# Reading a nanobody interface with a nucleotidyltransferase domain

The target is a bacterial protein containing a polymerase beta nucleotidyltransferase domain, and the sequence used here may be just one domain of it. The site combines its N-terminal tail, the helix that follows, and a strand and loop near the C-terminus.

Target: MFLTKEKVQILNAVFARISKDDCIVFLFGSHATGETVRGSDVDIGILSRSAISAKDFVEIEEDVNNNTAGLKKIDLVDFSTVSKKIRQEALKEIKIWHEGKNCRGLLRNLKRA

Starting nanobody: QVQLVESGGGSVQAGGSLRLSCVASGDTDRVYVVGWFRQAPGKEREGVAALYLISGRTYYADSVKGRFTVSLDNAKNTVYLQMNSLKPEDTALYYCAASNRNSDKFFEDTDDNYWGQGTQVTVSA

Co-folded model of the target and the binder:
Amino acid sequence: MFLTKEKVQILNAVFARISKDDCIVFLFGSHATGETVRGSDVDIGILSRSAISAKDFVEIEEDVNNNTAGLKKIDLVDFSTVSKKIRQEALKEIKIWHEGKNCRGLLRNLKRA
Amino acid sequence: QVQLVESGGGSVQAGGSLRLSCVASGDTDRVYVVGWFRQAPGKEREGVAALYLISGRTYYADSVKGRFTVSLDNAKNTVYLQMNSLKPEDTALYYCAASNRNSDKFFEDTDDNYWGQGTQVTVSA
């Protein structure tokens, strides 16, 4: 199957407020490792070259969760502002959904910081 | 790895229609752009149609605008090219292509594309 409607919907919600060239969007947590349980939240990370305003972040989160018909909640995390502890654990296993053209090396630099 | 298999080519008189199909298999969930290219004898391969899977936007070569339509049936893993009002100048080997890069340069940056084998379209006067 090509991109699912859910994946397209999430990416479009992000790109409505953040340039696709300037961000990375990735799956992490149990859905990235394949160790899902029924009702597990879907953990989506965003890493942007520019700071994401609180308003933009809330609007993205609302858009991704307002259109779900599923039983799962989408947990959105801004990886430009997470603690080192959360970053180190979460970035052990991820699935990159989108990497913007201006983001080369951005994820690698985050892992090293 | 993505594999692409085209079908639906053939011979048709000018003004006719054909629908090309491209069945995809493998890691298709990492494909962000699908589309069609063509190559006439003695010419360079050129982009014909592109479908950007995240935005849903379509792009067409000027020579085919209004006559060709690219589409996707995700349940069947199949990309289509509907070709209407065909002209002899549309005669070419048509290739399905896919990219795992979400880039606005699908027609220009072809080095990393996955390609089908091609299907021949011949339009007689």

Each chain is numbered sequentially, without an antibody numbering scheme. All structures and outcomes here are computed rather than measured, so any effect on binding may be mistaken.

At the start, the target's Phe2 sits among the nanobody's Ala24, Thr28, Val31, Val34, Leu53, Leu72, Asn74 and Val79. Of the nanobody's three binding loops, CDR1 meets the tail and strand, CDR2 reaches the helix, and CDR3 touches target Lys20. Every replacement is made in the nanobody, and each design is built on and compared with the incumbent, the best design so far.

## The N-terminal tail and helix

Design 1 changes leucine 53 to alanine, at a CDR2 position that rests against target Phe2. By the model, this nanobody is far less likely to bind, and it has no reliable placement on the target. Alanine probably leaves a gap in the hydrophobic wall around the phenyl ring.

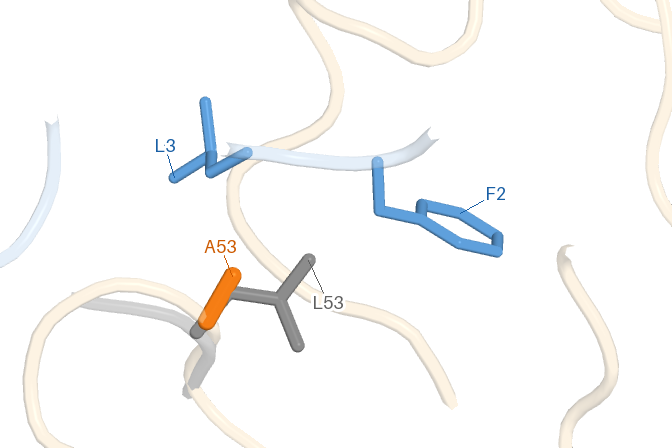
Leucine 53 to alanine, overlaid on the earlier pose near target Phe2 and Leu3, with the old side chain gray, the new one orange and target residues blue. In every panel, a dashed line is a polar contact in that particular model; the discussion ignores those that don't recur across predictions.

Design 2 changes isoleucine 54 to leucine. Ile54 lies against target Leu3, Leu11 and Phe15, with a backbone hydrogen bond to Asn12. The modelled interface improves, making this the incumbent. Leu54 keeps those contacts and adds target Val8, although the nanobody's Asp104 loses its salt bridge to target Lys20. Leucine branches farther from the backbone, which may fit this hydrophobic helix face better.

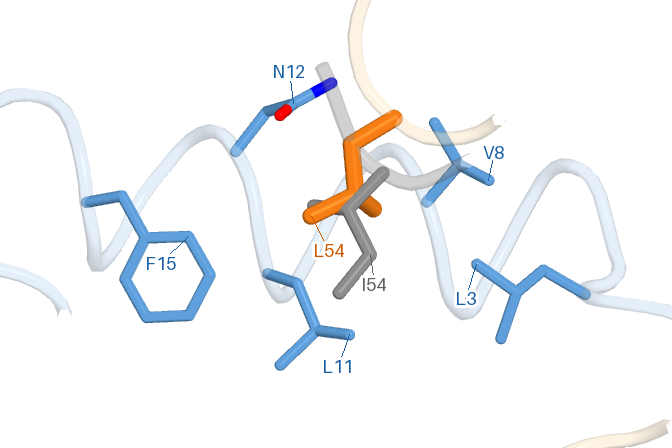
Isoleucine 54 to leucine, with target Leu3, Val8, Leu11, Asn12 and Phe15.

Design 3 combines threonine 28 to glycine, arginine 30 to tryptophan and leucine 53 to phenylalanine. Thr28 and Leu53 touch target Phe2, while Thr28 and Arg30 hydrogen-bond to the target backbone at Met1 and Ile96, respectively. The combination is predicted to be very harmful, leaving the binding position uncertain. Lost hydrogen bonds or crowding by the new rings could be responsible.

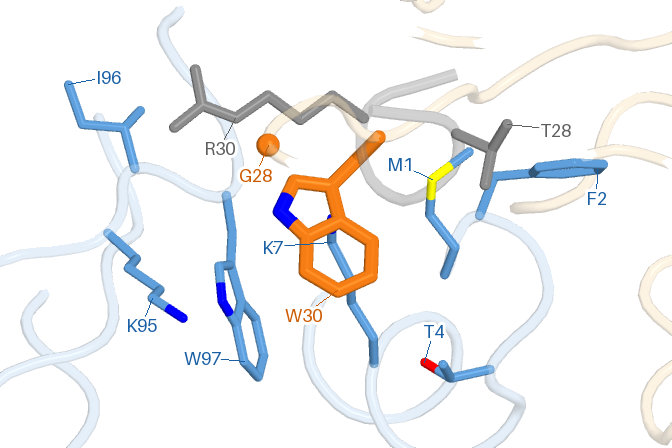
Arginine 30 to tryptophan and threonine 28 to glycine, near target Met1, Phe2 and Ile96.

## The strand around His98

In design 4, asparagine 102 to tyrosine alters a CDR3 residue that makes a backbone hydrogen bond to target Lys20. The replacement is expected to help and is carried forward. Tyr102 keeps the bond and lies against target Phe15 and Lys20, while the nanobody's Tyr32 shifts from target Leu11 and Trp97 to His98. The ring plausibly covers nonpolar surface that asparagine cannot.

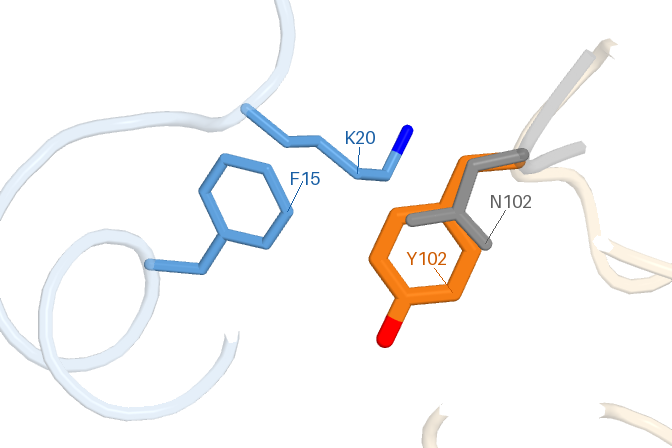
Asparagine 102 to tyrosine, beside target Phe15 and Lys20.

Design 5 brings together tyrosine 32 to glutamate, arginine 57 to lysine and aspartate 111 to glutamate. Tyr32 touches target Leu3 and hydrogen-bonds to His98; the other two make no lasting contact. This design is more likely to bind, by the model, and all three replacements stay.

Glu32 keeps the His98 bond and gives up Leu3, which the nanobody's Leu53 now touches. Lys57 and Glu111 still lack steady partners. The nanobody's Arg30 pairs backbones with target Ile96 and its Arg101 meets target Glu99, while CDR1 loses bonds to target Met1 and Lys95. A carboxylate suits a histidine partner, but no replacement can take the credit alone.

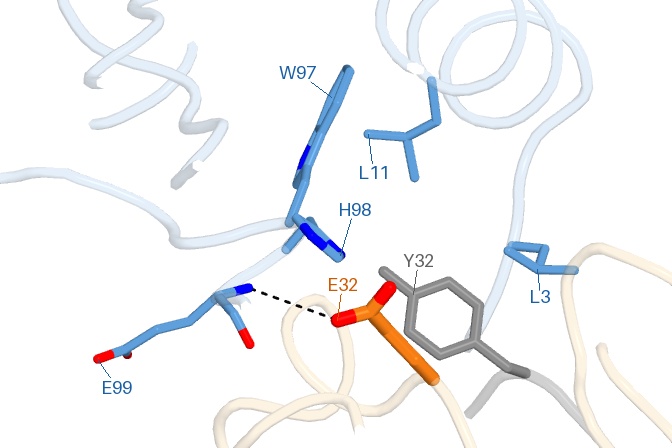
Tyrosine 32 to glutamate, with target Leu3, Trp97 and His98.

Design 6 makes arginine 30 to glutamine, leucine 53 to tyrosine and arginine 101 to threonine. Both arginines form salt bridges with target Glu99, and Leu53 touches target Phe2 and Leu3. The modelled interface deteriorates sharply. Gln30 retains only contact with target Ile96, Tyr53 with Phe2, and Thr101 with Lys101. Losing both positive partners of Glu99 is a likely cost, though the tyrosine may contribute.

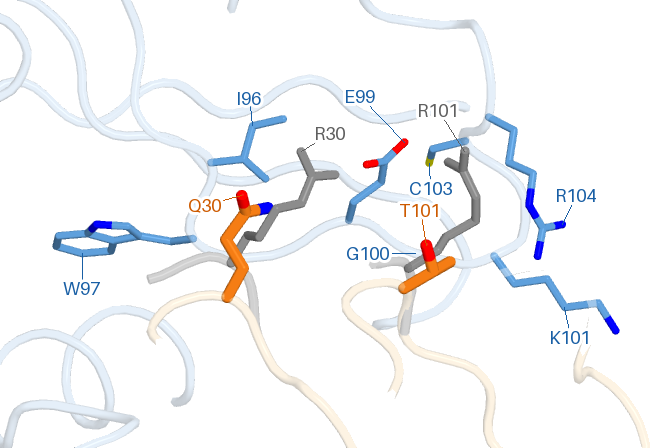
Arginine 101 to threonine and arginine 30 to glutamine, near target Ile96, Glu99 and Lys101.

Design 7 pairs glutamate 32 to serine with aspartate 112 to phenylalanine. Glu32 bonds to target His98, and Asp112 forms a salt bridge with target Arg104. Together they are expected to hurt badly. Ser32 only grazes target Trp97, Phe112 finds no steady partner, and the nanobody's Arg30 lets go of target Ile96 and Glu99. CDR1 regains bonds to target Met1 and Lys95, apparently too little to offset the two lost acids.

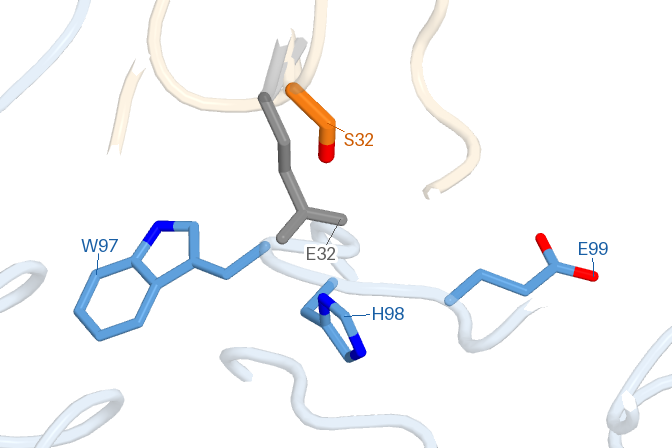
Glutamate 32 to serine, with target Trp97, His98 and Glu99.

## The helix face and the CDR3 rim

Design 8 takes leucine 54 to isoleucine, where Leu54 now touches target Val8, Leu11 and Phe15. The reversal is predicted to be harmful. Isoleucine touches the same residues, but the nanobody's Arg30 loses its backbone pairing with target Ile96, among other shifts. This agrees with design 2 and suggests that side-chain shape affects how the whole nanobody sits.

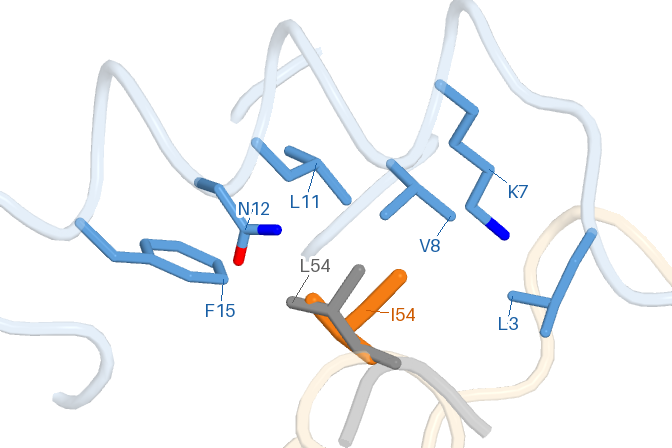
Leucine 54 to isoleucine, against target Val8, Leu11 and Phe15.

Design 9 joins tyrosine 102 to lysine with aspartate 112 to serine. Tyr102 now lies against target Lys20 and His98 and pairs backbones with target Glu99 and Lys101; Asp112 bridges to target Arg104. The model makes binding much less likely and settles on no clear arrangement. Adding a positive charge and removing a negative one may both be costly beside these basic target residues.

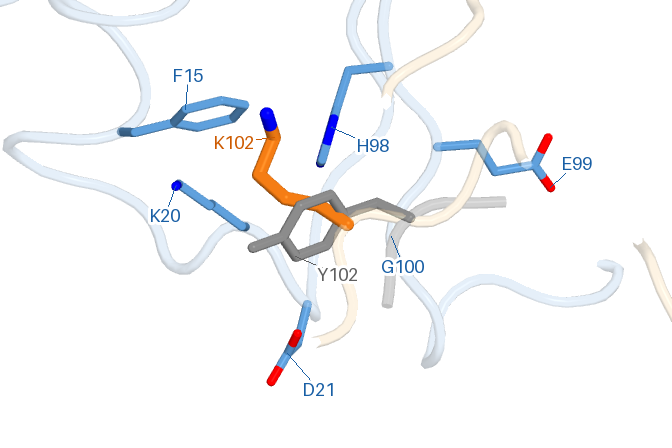
Tyrosine 102 to lysine, overlaid on the earlier pose near target Lys20, His98 and Glu99.

Design 10 changes aspartate 104 to leucine, at a position with no consistent target contact in the incumbent. The modelled interface deteriorates greatly. Leu104 also has no partner, and the nanobody's Glu111 even gains a salt bridge to target Arg104, so the contacts do not explain the result. The aspartate might support the loop's shape or its overall charge.

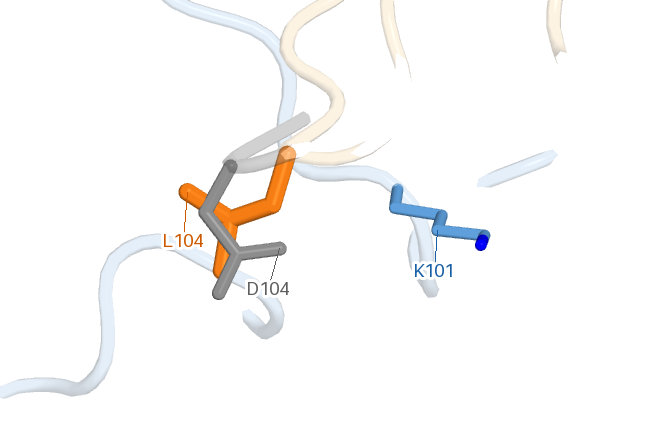
Aspartate 104 to leucine, near target Lys101.

Design 11 changes aspartate 109 to arginine, another CDR3 residue without a lasting contact. This is expected to hurt. Arg109 ends up close to target Arg104, and repulsion between them probably outweighs a regained hydrogen bond from the nanobody's Thr28 to target Met1.

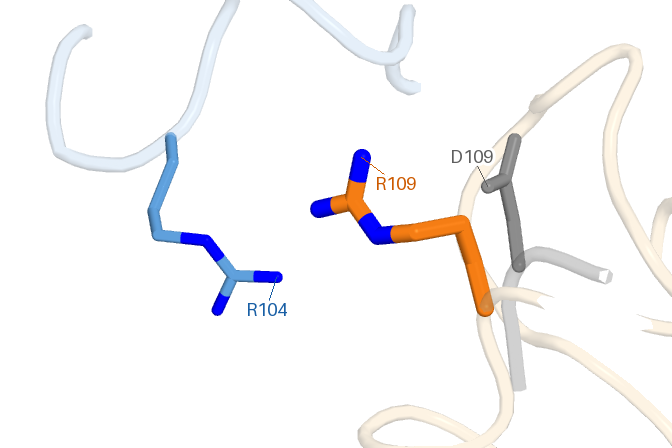
Aspartate 109 to arginine, near target Arg104.

## His98, Glu99 and the neighbouring surface

Design 12 combines glutamate 32 to aspartate and asparagine 100 to serine. Glu32 bonds to target His98, whereas Asn100 just brushes target Glu99. The pair is predicted to be helpful, and this becomes the incumbent. Both new residues keep those contacts, and the nanobody's Thr28 recovers its bond to the target's Met1 backbone. Shorter side chains may let the loops sit more comfortably, but their contributions cannot be separated.

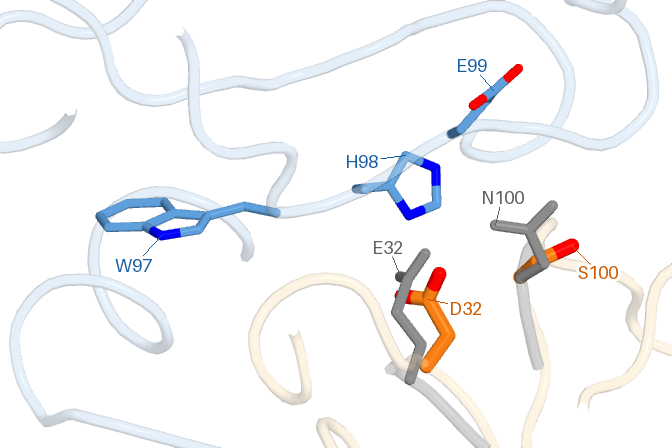
Glutamate 32 to aspartate and asparagine 100 to serine, with target Trp97, His98 and Glu99.

Design 13 makes valine 34 to phenylalanine, arginine 101 to glutamate and tyrosine 102 to glutamine. Val34 borders target Phe2, Arg101 bridges to target Glu99, and Tyr102 covers target Lys20 and His98. Binding becomes far less likely, by the model, with no dependable pose. Crowding at Phe2, repulsion from Glu99 and loss of the tyrosine ring are all plausible causes.

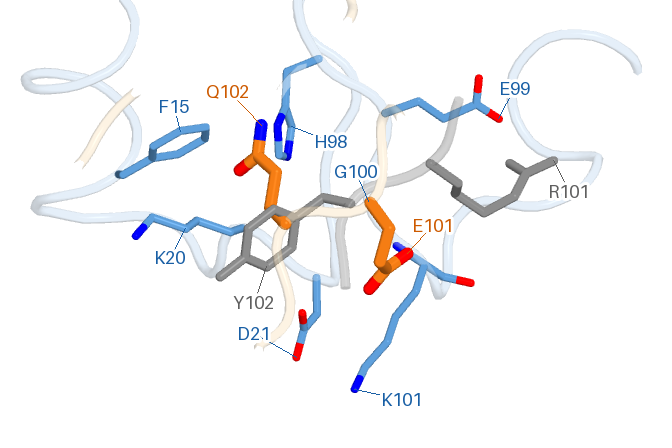
Tyrosine 102 to glutamine and arginine 101 to glutamate, overlaid on the earlier pose near target Lys20, His98 and Glu99.

Design 14 pairs leucine 54 to tyrosine with serine 100 to asparagine. Leu54 touches target Val8, Leu11, Asn12 and Phe15, and Ser100 skims target Glu99. The modelled interface deteriorates severely. Tyr54 trades Val8 and Asn12 for target Leu3 and a hydrogen bond to Lys7, while Asn100 still skims Glu99. The nanobody's Arg30 again loses its backbone pairing with target Ile96. The bulky ring may displace the nanobody, though the asparagine could share the blame.

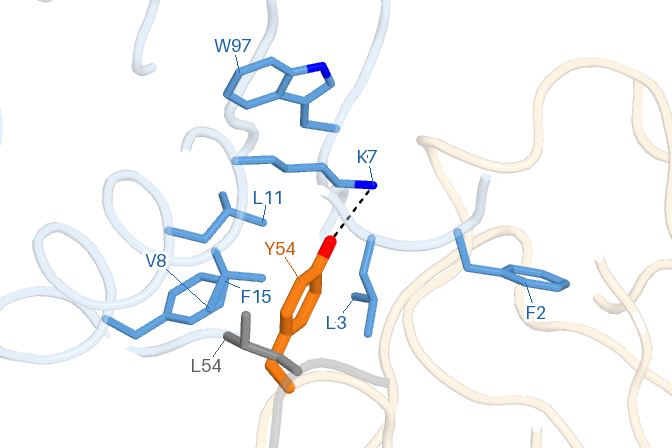
Leucine 54 to tyrosine, with target Leu3, Lys7, Leu11 and Phe15.

## The loop from Gly100 to Arg104 of the target

Design 15 combines arginine 30 to leucine, arginine 101 to asparagine and glutamate 111 to arginine. Both original arginines bridge to target Glu99, and Glu111 lightly touches target Arg104. These replacements are expected to hurt greatly, and no trustworthy complex emerges. As in design 6, Glu99 is deprived of its partners, and Arg111 may also repel target Arg104.

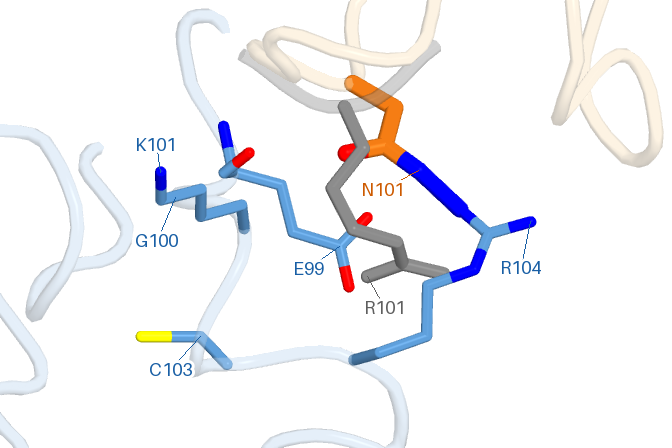
Arginine 101 to asparagine, with target Glu99, Gly100, Lys101 and Arg104.

Design 16 makes leucine 53 to serine, tyrosine 102 to arginine and serine 103 to glycine. Leu53 touches target Phe2 and Leu3, Tyr102 rests on target Lys20 and His98, and Ser103 grazes target Lys101. The set is predicted to be highly harmful, and the nanobody's placement is unresolved. The small residue at 53 echoes design 1 and the positive charge at 102 echoes design 9, so either could be at fault, as could a more flexible loop.

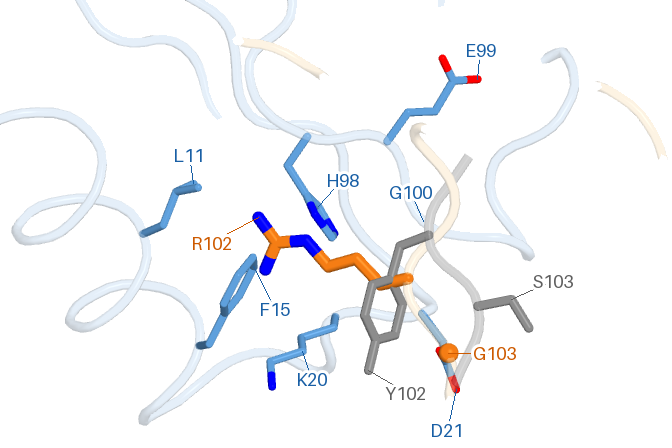
Tyrosine 102 to arginine and serine 103 to glycine, overlaid on the earlier pose near target Phe15, Lys20 and His98.

Design 17 changes only arginine 101 to aspartate. Arg101 bridges to target Glu99 and runs along target Gly100, Lys101 and Arg104, despite sharing the charge of that last residue. By the model, the nanobody is much less likely to bind and cannot be positioned with confidence. Aspartate probably repels Glu99 and is too short to follow the target loop.

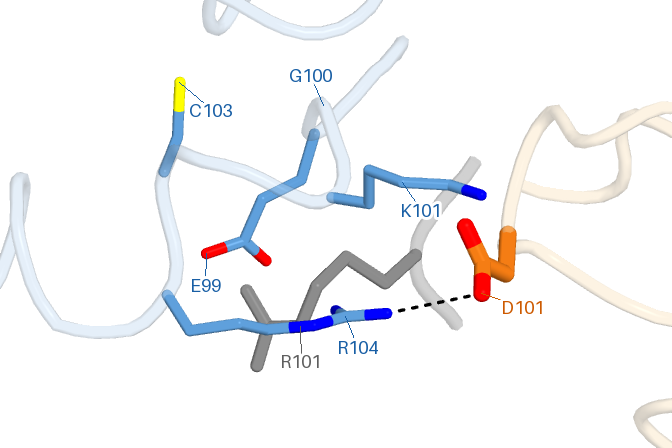
Arginine 101 to aspartate, with target Glu99, Gly100, Lys101 and Arg104.

Design 18 combines leucine 54 to isoleucine, arginine 101 to glycine and tyrosine 102 to aspartate. These residues contact the target's helix, Glu99, and Lys20 with His98, respectively. The replacements are expected to hurt severely, and no convincing pose remains. Stripping two large side chains from CDR3 probably compounds the cost of isoleucine seen in design 8.

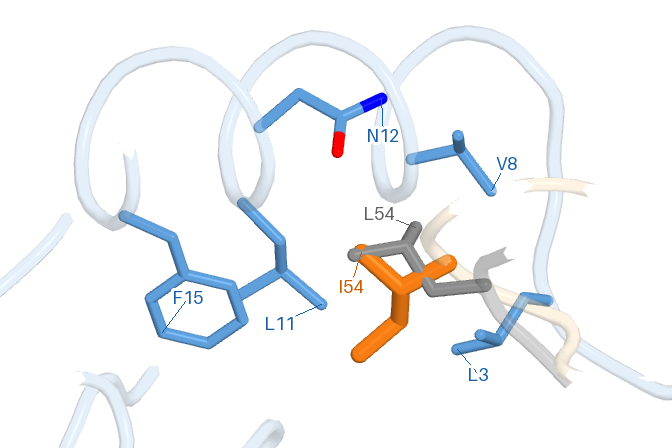
Leucine 54 to isoleucine, with target Val8, Leu11, Asn12 and Phe15.

## The whole interface

The best overall is design 12, which has a confidently modelled interface and is predicted to be far more likely to bind than the start. It carries the replacements Asp32, Leu54, Lys57, Ser100, Tyr102 and Glu111.

Final nanobody: QVQLVESGGGSVQAGGSLRLSCVASGDTDRVDVVGWFRQAPGKEREGVAALYLLSGKTYYADSVKGRFTVSLDNAKNTVYLQMNSLKPEDTALYYCAASSRYSDKFFEDTEDNYWGQGTQVTVSA

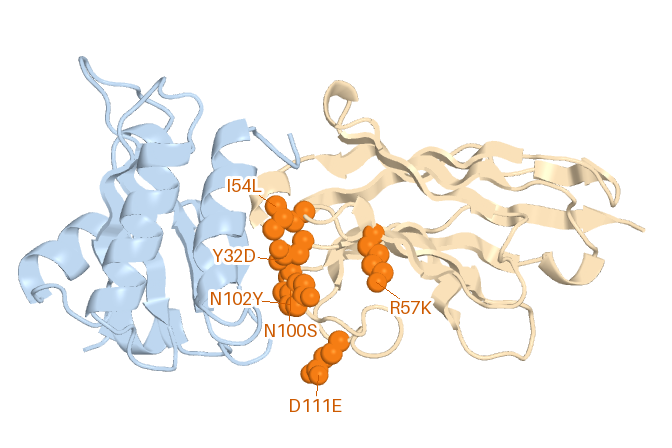
The final complex, with the target pale blue, the nanobody pale orange and side chains that differ from the start as orange spheres.

On the hydrophobic side, the predictions favor a snug pocket for target Phe2, with leucine at nanobody position 53, and another leucine at 54 against target Val8, Leu11 and Phe15. Alanine at 53 and isoleucine at 54 are each predicted to hurt, and every combination that puts an aromatic ring at 34, 53 or 54 fares poorly.

Along the strand, they favor arginine at nanobody position 101 facing target Glu99, and tyrosine at 102 against target Lys20 and His98. With less certainty, since these changes come in groups, they favor Arg30 as another partner for Glu99 and an acid at 32 for His98.

At the rim, they favor keeping the nanobody's aspartates 104, 109 and 112 near the target's basic loop. In the final model, Asp104 bridges to target Lys101 and Asp112 to target Arg104. The changes to avoid are opening or crowding the Phe2 pocket, removing the positive partners of Glu99, and making this acidic rim hydrophobic or positive.